User: The target is a bacterial MaoC-like domain-containing protein: MAINIEIGQEIPGLSKTAFSPIEQDARNPIHTDEYAQKQGMQGALVPGSTLLSYMLEMLYNTFEEKWLHSGKINISFIGGGAVNGDQITTHGKIKSIDPQEGGNRITLDLWMENQDGVKIMVGEASCLR

The starting nanobody, numbered sequentially along its chain, is: QVQLVETGGGLVQAGGSLRLSCAASGNTSSILIMGWFRQAPGKQRELVAAILFSGRAYYADSVKGRFTISRDNTKGSVYLQMNSLKPEDTAVYYCAAQVLEPSFSVDTYWGRGTQVTVSS

Predicted starting complex, target first:
């Protein structure tokens, strides 16, 4: 589907229920529901790689194969992350469009919000289009 | 760091099947996107299929319905089942992985490739 590529426009974002069904690092207990219950938390912390994968899904949906060839991203995790069951949204807003060999390099401001409107990830990406 | 090793290439008659495997070594929990690309002689490298950490898959139009990508996130492996092969599928097939680095940026790593030859 065609995307309107203008500075200030957002690319299509995602809505996800954050969830890590299996702890991939059993040596790190903060990613278990059992640990969360012991600490009075609402659920296990979702790994940063899982949260980043939602952001990358948004970017891949827009840039497709060019993402693997020319995609660049840098992010910071903020706001304490997410726990299982949190409702999150991903956002990418076009910041600049720069002509290059092979197309235009699109630079985006990125952020991820939880159900309370709290930003839990911020960053920047770029990719040729 | 991640290293990628492809296996399963070879010579097959048209209409046949092959299954490619790509094994990652290193921090497999940091691998976010995996995929297969191919390059025929005299052509540019092109995407065949990609699969996200979530399991969502994407395919080139030329292989839809014939090829299936899958991944094992715990092993850091990706697979390409290639059915109904055509001579036009002849190429070197490369595994690719996009990996989260400790600096919180991502890099794409490429395998050395495996030859697939489909004879008529």
């Amino acid at each position: 589907m065609a995307i309107n590529i203008e500075i200030g426009q957002e690319i299509p974002g995602l809505s996800k229920t954050a969830f890590s069904p299996i702890e991939q690092d059993a040596r790190n207990p903060i990613h278990t529901d059992e640990y969360a219950q012991k600490q009075g938390m609402q659920g296990a912390l979702v790994p940063g790689s899982t949260l980043l994968s939602y952001m990358l899904e948004m970017l891949y949906n827009t840039f497709e194969e060019k993402w693997l060839h020319s995609g660049k991203i840098n992010i910071s995790f903020i706001g304490g992350g997410a726990v299982n069951g949190d409702q999150i949204t991903t956002h990418g807003k076009i910041k600049s469009i720069d002509p290059q060999e092979g197309g235009n390099r699109i630079t985006l401001d990125l952020w991820m919000e939880n159900q309370d409107g709290v930003k839990i990830m911020v960053g920047e990406a770029s990719c040729l289009r | 760091q991640v290293q990628l090793v492809e296996t399963g290439g070879g010579l097959v008659q048209a209409g046949g099947s092959l299954r490619l495997s790509c094994a990652a070594s290193g921090n497999t929990s940091s691998i976010l996107i995996m995929g297969w690309f191919r390059q025929a002689p005299g052509k540019q490298r092109e995407l065949v299929a990609a699969i996200l950490f979530s399991g969502r898959a994407y395919y080139a139009d030329s292989v839809k319905g014939r090829f299936t990508i899958s991944r094992d996130n715990t092993k850091g492996s990706v697979y390409l089942q290639m059915n109904s092969l055509k001579p036009e599928d002849t190429a070197v097939y490369y595994c690719a992985a996009q990996v989260l680095e400790p600096s919180f940026s991502v890099d794409t790593y490429w395998g050395r490739g495996t030859q697939v030859t489909v004879s008529s």

Model: Every structure and outcome here is a prediction, with no measurement behind it.

User: The binder's Leu100, in CDR3, packs against target Leu52. Does Leu100→Phe raise, lower or preserve binding?

Model: It is predicted to preserve it. The ring keeps target Leu52 and also reaches Ile75 and Phe77, but the extra hydrophobic contact brings no clear gain, so the starting design stays.

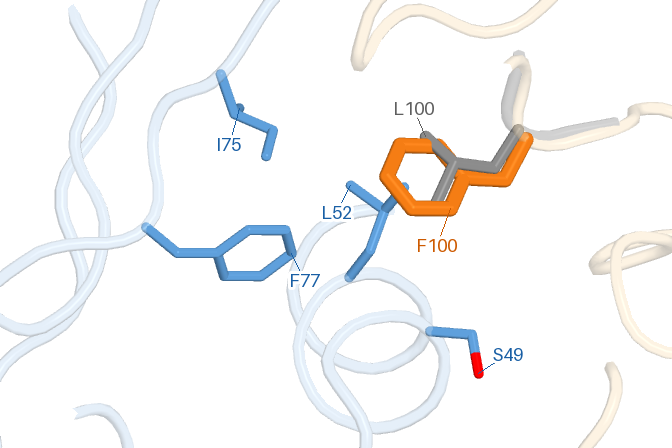
Leu100→Phe, with the old side chain in gray, the new one in orange, and target Ser49, Leu52, Ile75 and Phe77 in blue. These views use one predicted model apiece and draw its polar contacts as dashes; the text goes by what most predictions agree on, which may be fewer bonds.

User: The binder's own Leu52, in CDR2, rests against target Glu57. With Leu52→Arg, would it lose its grip?

Model: Yes, its predicted grip would loosen sharply. No reliable binding arrangement emerges. Arginine might seem to suit a glutamate, but the binder's Arg56 already pairs with Glu57, and a second long, positive side chain may crowd it.

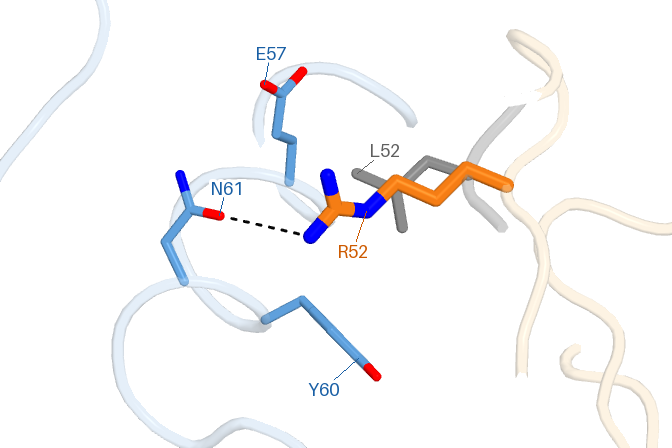
Leu52→Arg, with target Glu57, Tyr60 and Asn61.

User: Phe53 in CDR2 only grazes target Gln24, Thr50 and Ser53. Would Phe53→Val be a step backward?

Model: No, in the predictions it is more like standing still. Valine brushes target Ser49 and Ser53, so the ring apparently contributes little here. Phe53 stays.

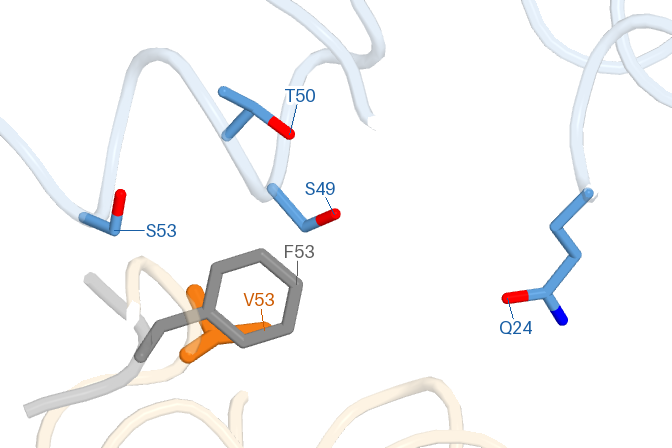
Phe53→Val, with target Gln24, Ser49, Thr50 and Ser53.

User: Gln98 in CDR3 hydrogen-bonds to target Trp67 and packs against it and Leu68. Say whether Gln98→Lys raises, lowers or preserves binding.

Model: It lowers predicted binding greatly, and the complex can no longer be modelled with confidence. Lysine cannot accept a hydrogen bond as glutamine can, and it probably puts an unpaired charge among hydrophobic residues.

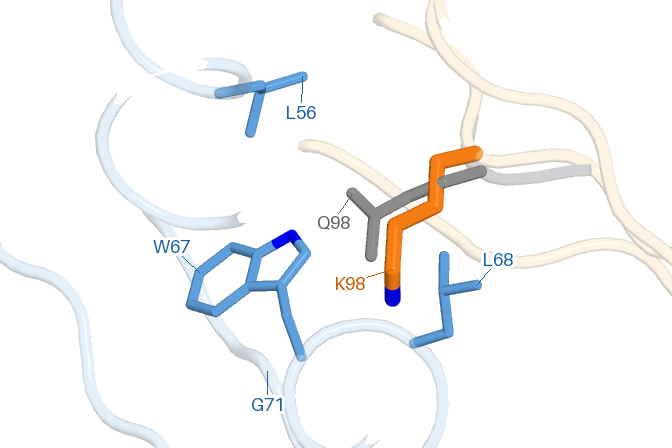
Gln98→Lys, with target Leu56, Trp67, Leu68 and Gly71.

User: Ser54 in CDR2 has only faint contact with target Glu57. Would the Ser54→Tyr variant lose its hold?

Model: No, its modelled hold stays about the same. The tyrosine hydrogen-bonds to target Lys16 and Glu57 and lies against the target's Ser53 and Tyr54. These bonds may merely replace ones made with water, and the mutation is not kept.

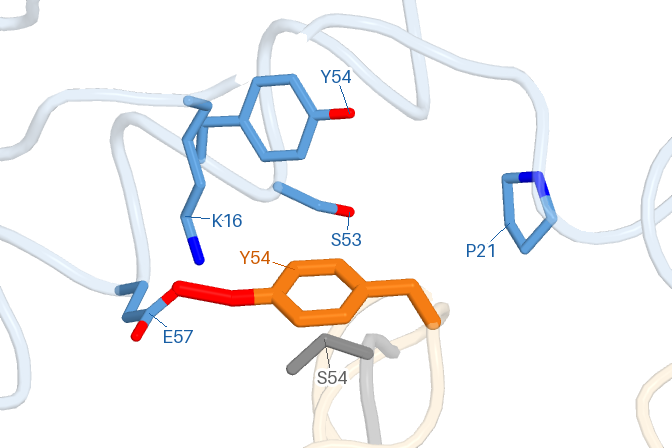
Ser54→Tyr, with target Lys16, Pro21, Ser53, Tyr54 and Glu57.

User: Thr108 in CDR3 hydrogen-bonds to the backbone of target Leu68. Would Thr108→Tyr set the binder back?

Model: Yes, predicted binding becomes far worse, with no trustworthy placement on the target. Tyrosine's hydroxyl sits much farther out than threonine's, so the bond is probably lost, and the ring may not fit.

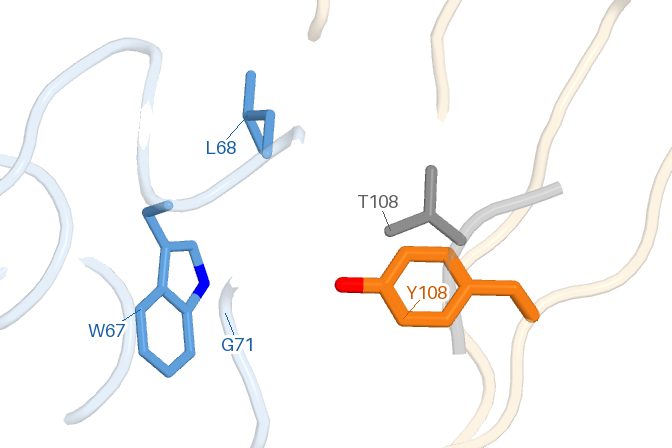
Thr108→Tyr, with target Trp67, Leu68 and Gly71.

User: Back at the binder's Ser54, lightly touching target Glu57, does Ser54→Pro raise, lower or preserve binding?

Model: It is predicted to lower it, and the binder's position becomes uncertain. Since the much larger tyrosine is tolerated, the likely trouble is the backbone: proline restricts its angles and removes its NH, which could distort CDR2.

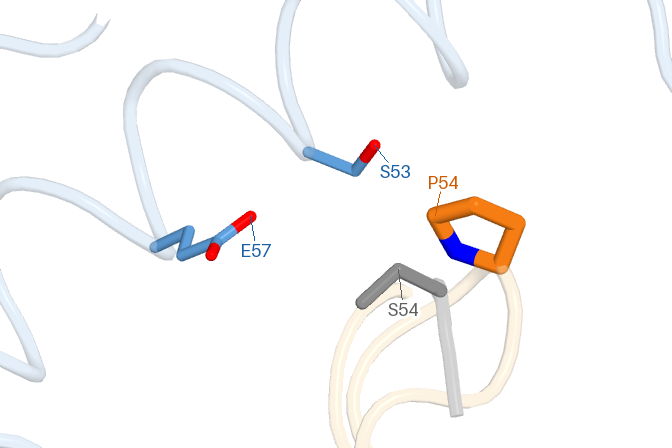
Ser54→Pro, with target Ser53 and Glu57.

User: Leu32 in CDR1 sits against target Ser49, Leu52 and Leu56. If Leu32→Ile were made, would the grip weaken?

Model: Yes, the computed grip loosens. Of those three residues, isoleucine keeps only Leu56, and a new hydrogen bond from the binder's Gln98 to the target's Trp67 backbone does not compensate. Branching next to the backbone probably makes it a poorer fit for this helix.

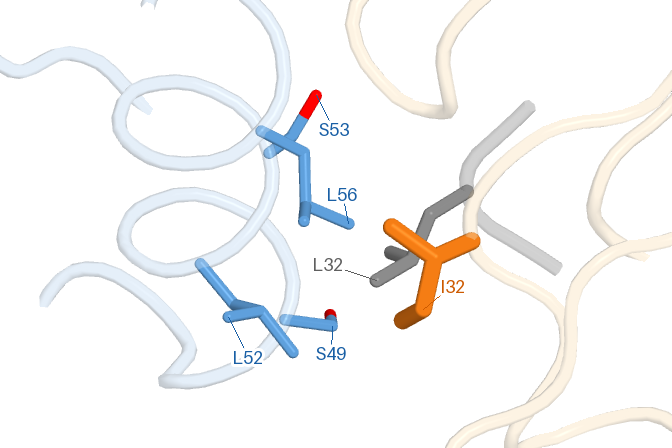
Leu32→Ile, with target Ser49, Leu52, Ser53 and Leu56.

User: Ser103 in CDR3 just skims target Asn74. Is Ser103→Thr a step backward?

Model: No, the prediction hardly moves. Threonine makes a backbone hydrogen bond to Asn74, which needs no particular side chain, so the added methyl probably matters little. Serine stays.

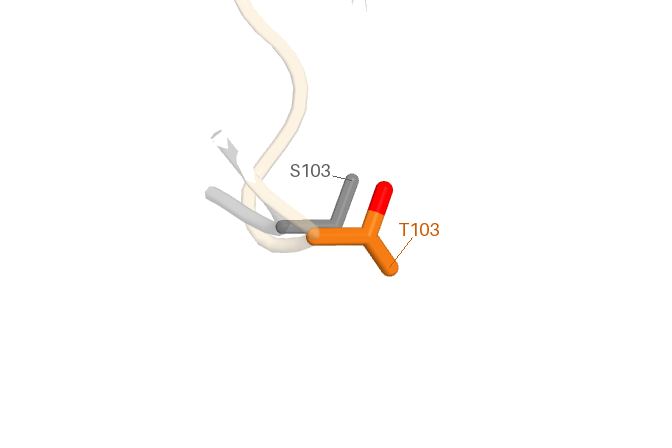
Ser103→Thr, with no target residue near enough to be drawn.

User: Arg56 in CDR2 forms a salt bridge with target Glu57. Indicate whether Arg56→Asn raises, lowers or preserves binding.

Model: It lowers it in the prediction, and no dependable model of the complex results. Asparagine is short and neutral, so losing the salt bridge is the likely cost.

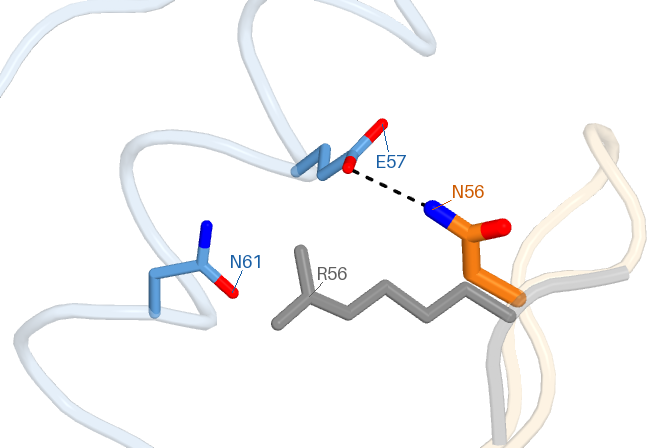
Arg56→Asn, with target Glu57 and Asn61.

User: The binder still has Leu100 against target Leu52. Would the Leu100→Pro variant lose its grip?

Model: No, its predicted grip tightens, making this candidate the best design so far. The contacts do not explain it: proline scarcely reaches target Leu52, and the binder's Leu47 loses a backbone hydrogen bond to target Glu65. Proline may stiffen CDR3 in a useful shape.

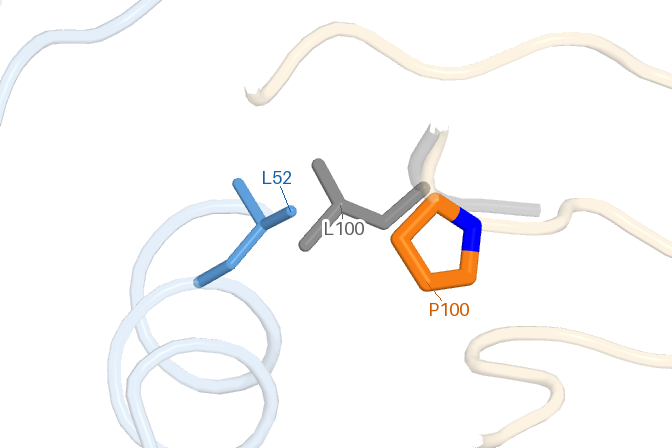
Leu100→Pro, with target Leu52.

User: With Pro100 in place, would Leu32→Gln be a step backward? That is the CDR1 leucine lying against target Ser49, Leu52 and Leu56.

Model: No, it is a predicted step forward and becomes the best design so far. Glutamine hydrogen-bonds to the backbone of target Ser49 and packs against Leu52, Ser53 and Leu56, while the binder's Phe53 settles onto target Ser53. Unlike isoleucine, it seems to keep leucine's reach, and it adds a polar anchor.

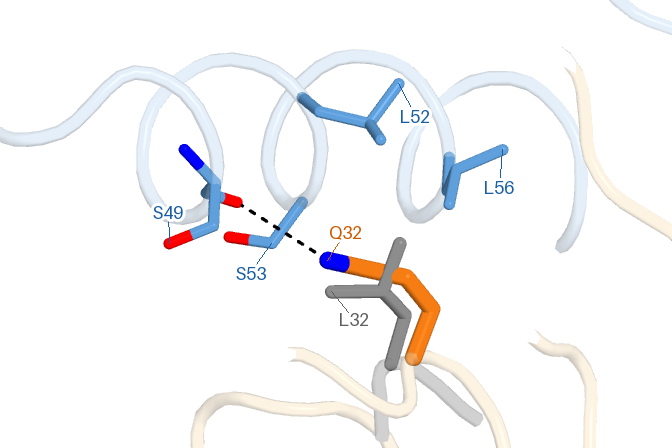
Leu32→Gln, with target Ser49, Leu52, Ser53 and Leu56.

User: Val106 in CDR3 rests on target Ile73. On the design with Gln32 and Pro100, does Val106→Phe raise, lower or preserve binding?

Model: It lowers predicted binding greatly. The ring keeps Ile73 and reaches target Leu56, and the binder's Gln98 gains a bond to the target's Trp67 backbone. However, the binder's Phe104 loses its backbone hydrogen bond with target Ile75, and its Ile33 and Phe53 come away from target Tyr60 and Ser53, respectively. The bulk probably wedges the surfaces apart.

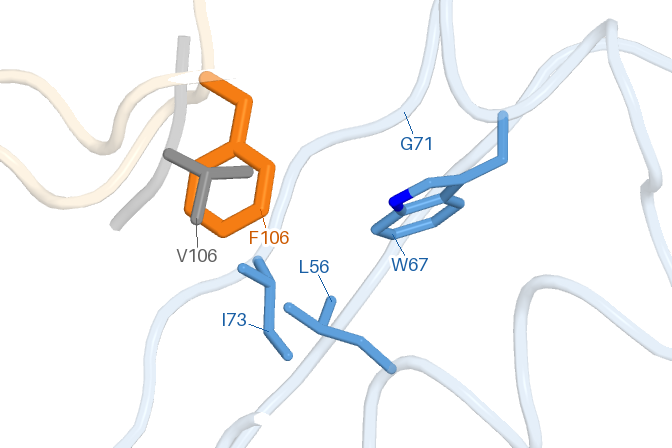
Val106→Phe, with target Leu56, Trp67, Gly71 and Ile73.

User: Ser105 in CDR3 makes marginal contact with target Ile73 and Asn74. Would Ser105→Thr loosen the hold?

Model: No, the expected hold is about the same. Threonine packs against Asn74, apparently too small a gain to matter, and it is not carried forward.

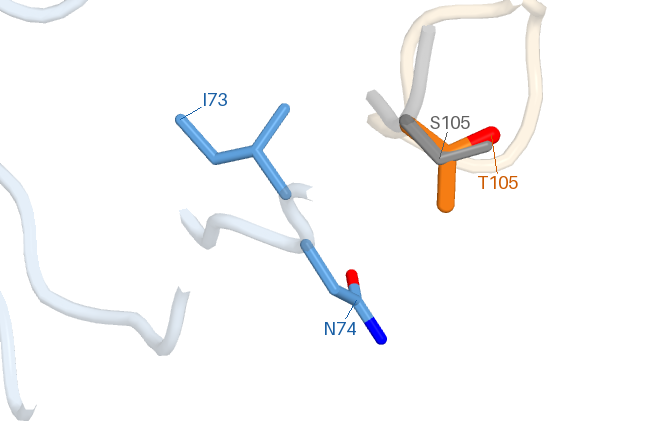
Ser105→Thr, with target Ile73 and Asn74.

User: Pro100 in the best design so far hardly meets target Leu52. Would Pro100→Phe be a step backward?

Model: No, it is a step forward in the predictions, and this candidate is now the best design so far. The ring packs against target Leu52, Ile75 and Phe77, just as it does in the starting design, where it brings no gain over leucine. The only other difference is the binder's Gln32, which also touches target Leu52 and may help the ring's packing pay off, though the contacts do not show how.

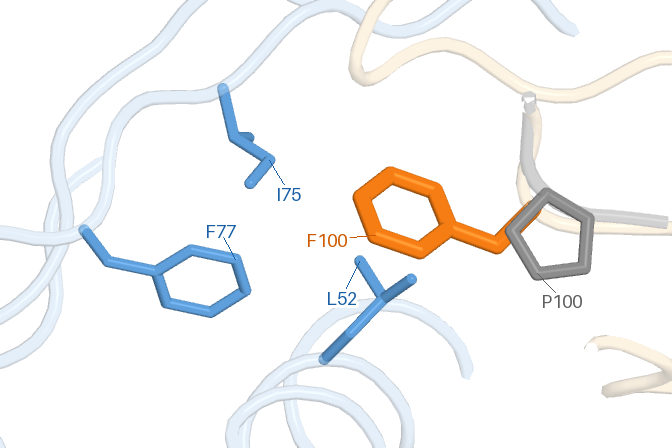
Pro100→Phe, with target Leu52, Ile75 and Phe77.

User: Phe104 in CDR3 packs against target Ile75 and Phe77, and its backbone hydrogen-bonds to that of Ile75. Does Phe104→Gly raise, lower or preserve binding?

Model: It lowers it steeply in the prediction. The backbone bond survives, but the ring's packing is gone. The binder's Ser103 also loses its backbone bond to target Asn74, while its Ile33 and Phe53 lose their packing on target Tyr60 and Ser53, respectively. The ring probably anchors CDR3, and glycine's flexibility may add to the damage.

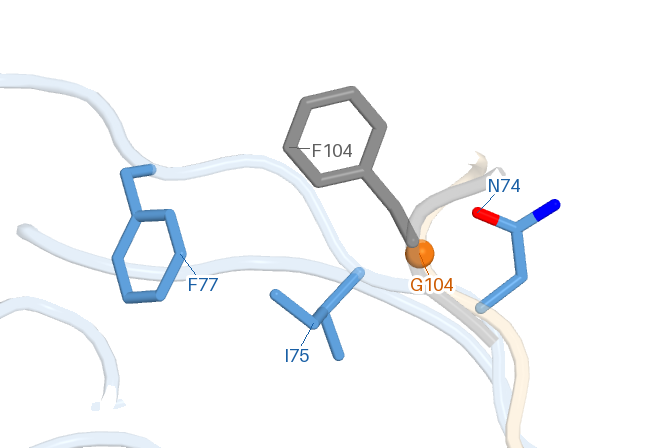
Phe104→Gly, with target Asn74, Ile75 and Phe77.

User: Which design comes out best overall?

Model: The one carrying Leu32→Gln and Leu100→Phe, which is predicted to bind far better than the starting design, with a confidently modelled interface. Its sequence is: QVQLVETGGGLVQAGGSLRLSCAASGNTSSIQIMGWFRQAPGKQRELVAAILFSGRAYYADSVKGRFTISRDNTKGSVYLQMNSLKPEDTAVYYCAAQVFEPSFSVDTYWGRGTQVTVSS

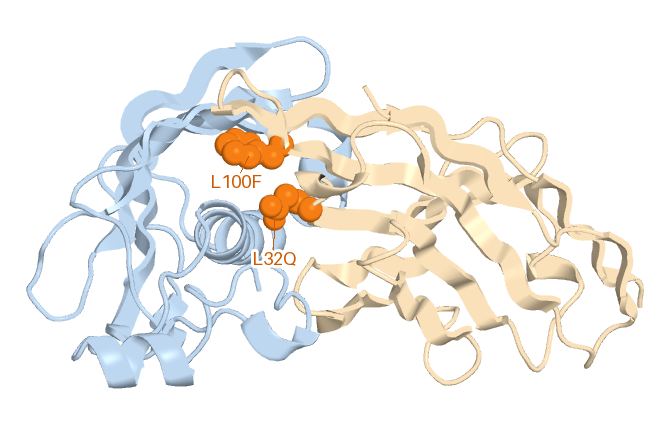
The whole final complex, with the target in pale blue, the binder in pale orange and the side chains that differ from the start as orange spheres.

User: What does this target want from a binder?

Model: The predictions favor aromatic rings on the target's hydrophobic patch: Phe104 against Ile75 and Phe77 and, with Gln32 present, Phe100 against those two and Leu52. Beside them, a compact Val106 suits target Ile73.

They also favor polar groups of the right length: Gln32 to the target's Ser49 backbone, Gln98 to Trp67, Thr108 to the Leu68 backbone, and a positive Arg56 to Glu57. The binder's Tyr58 and framework residues Phe37, Leu47 and Trp110 add contacts across target Tyr60, Asn61, Glu65, Leu68 and His69, though no candidate tests them.

In the binder, the predictions argue against positive charge at 52 or 98, large rings at 106 or 108, isoleucine at 32, proline at 54, and removing the charge at 56 or the ring at 104. Positions 53, 103 and 105 tolerate the mutations tried, as 54 does tyrosine, but none of these improves predicted binding, even where it adds contacts.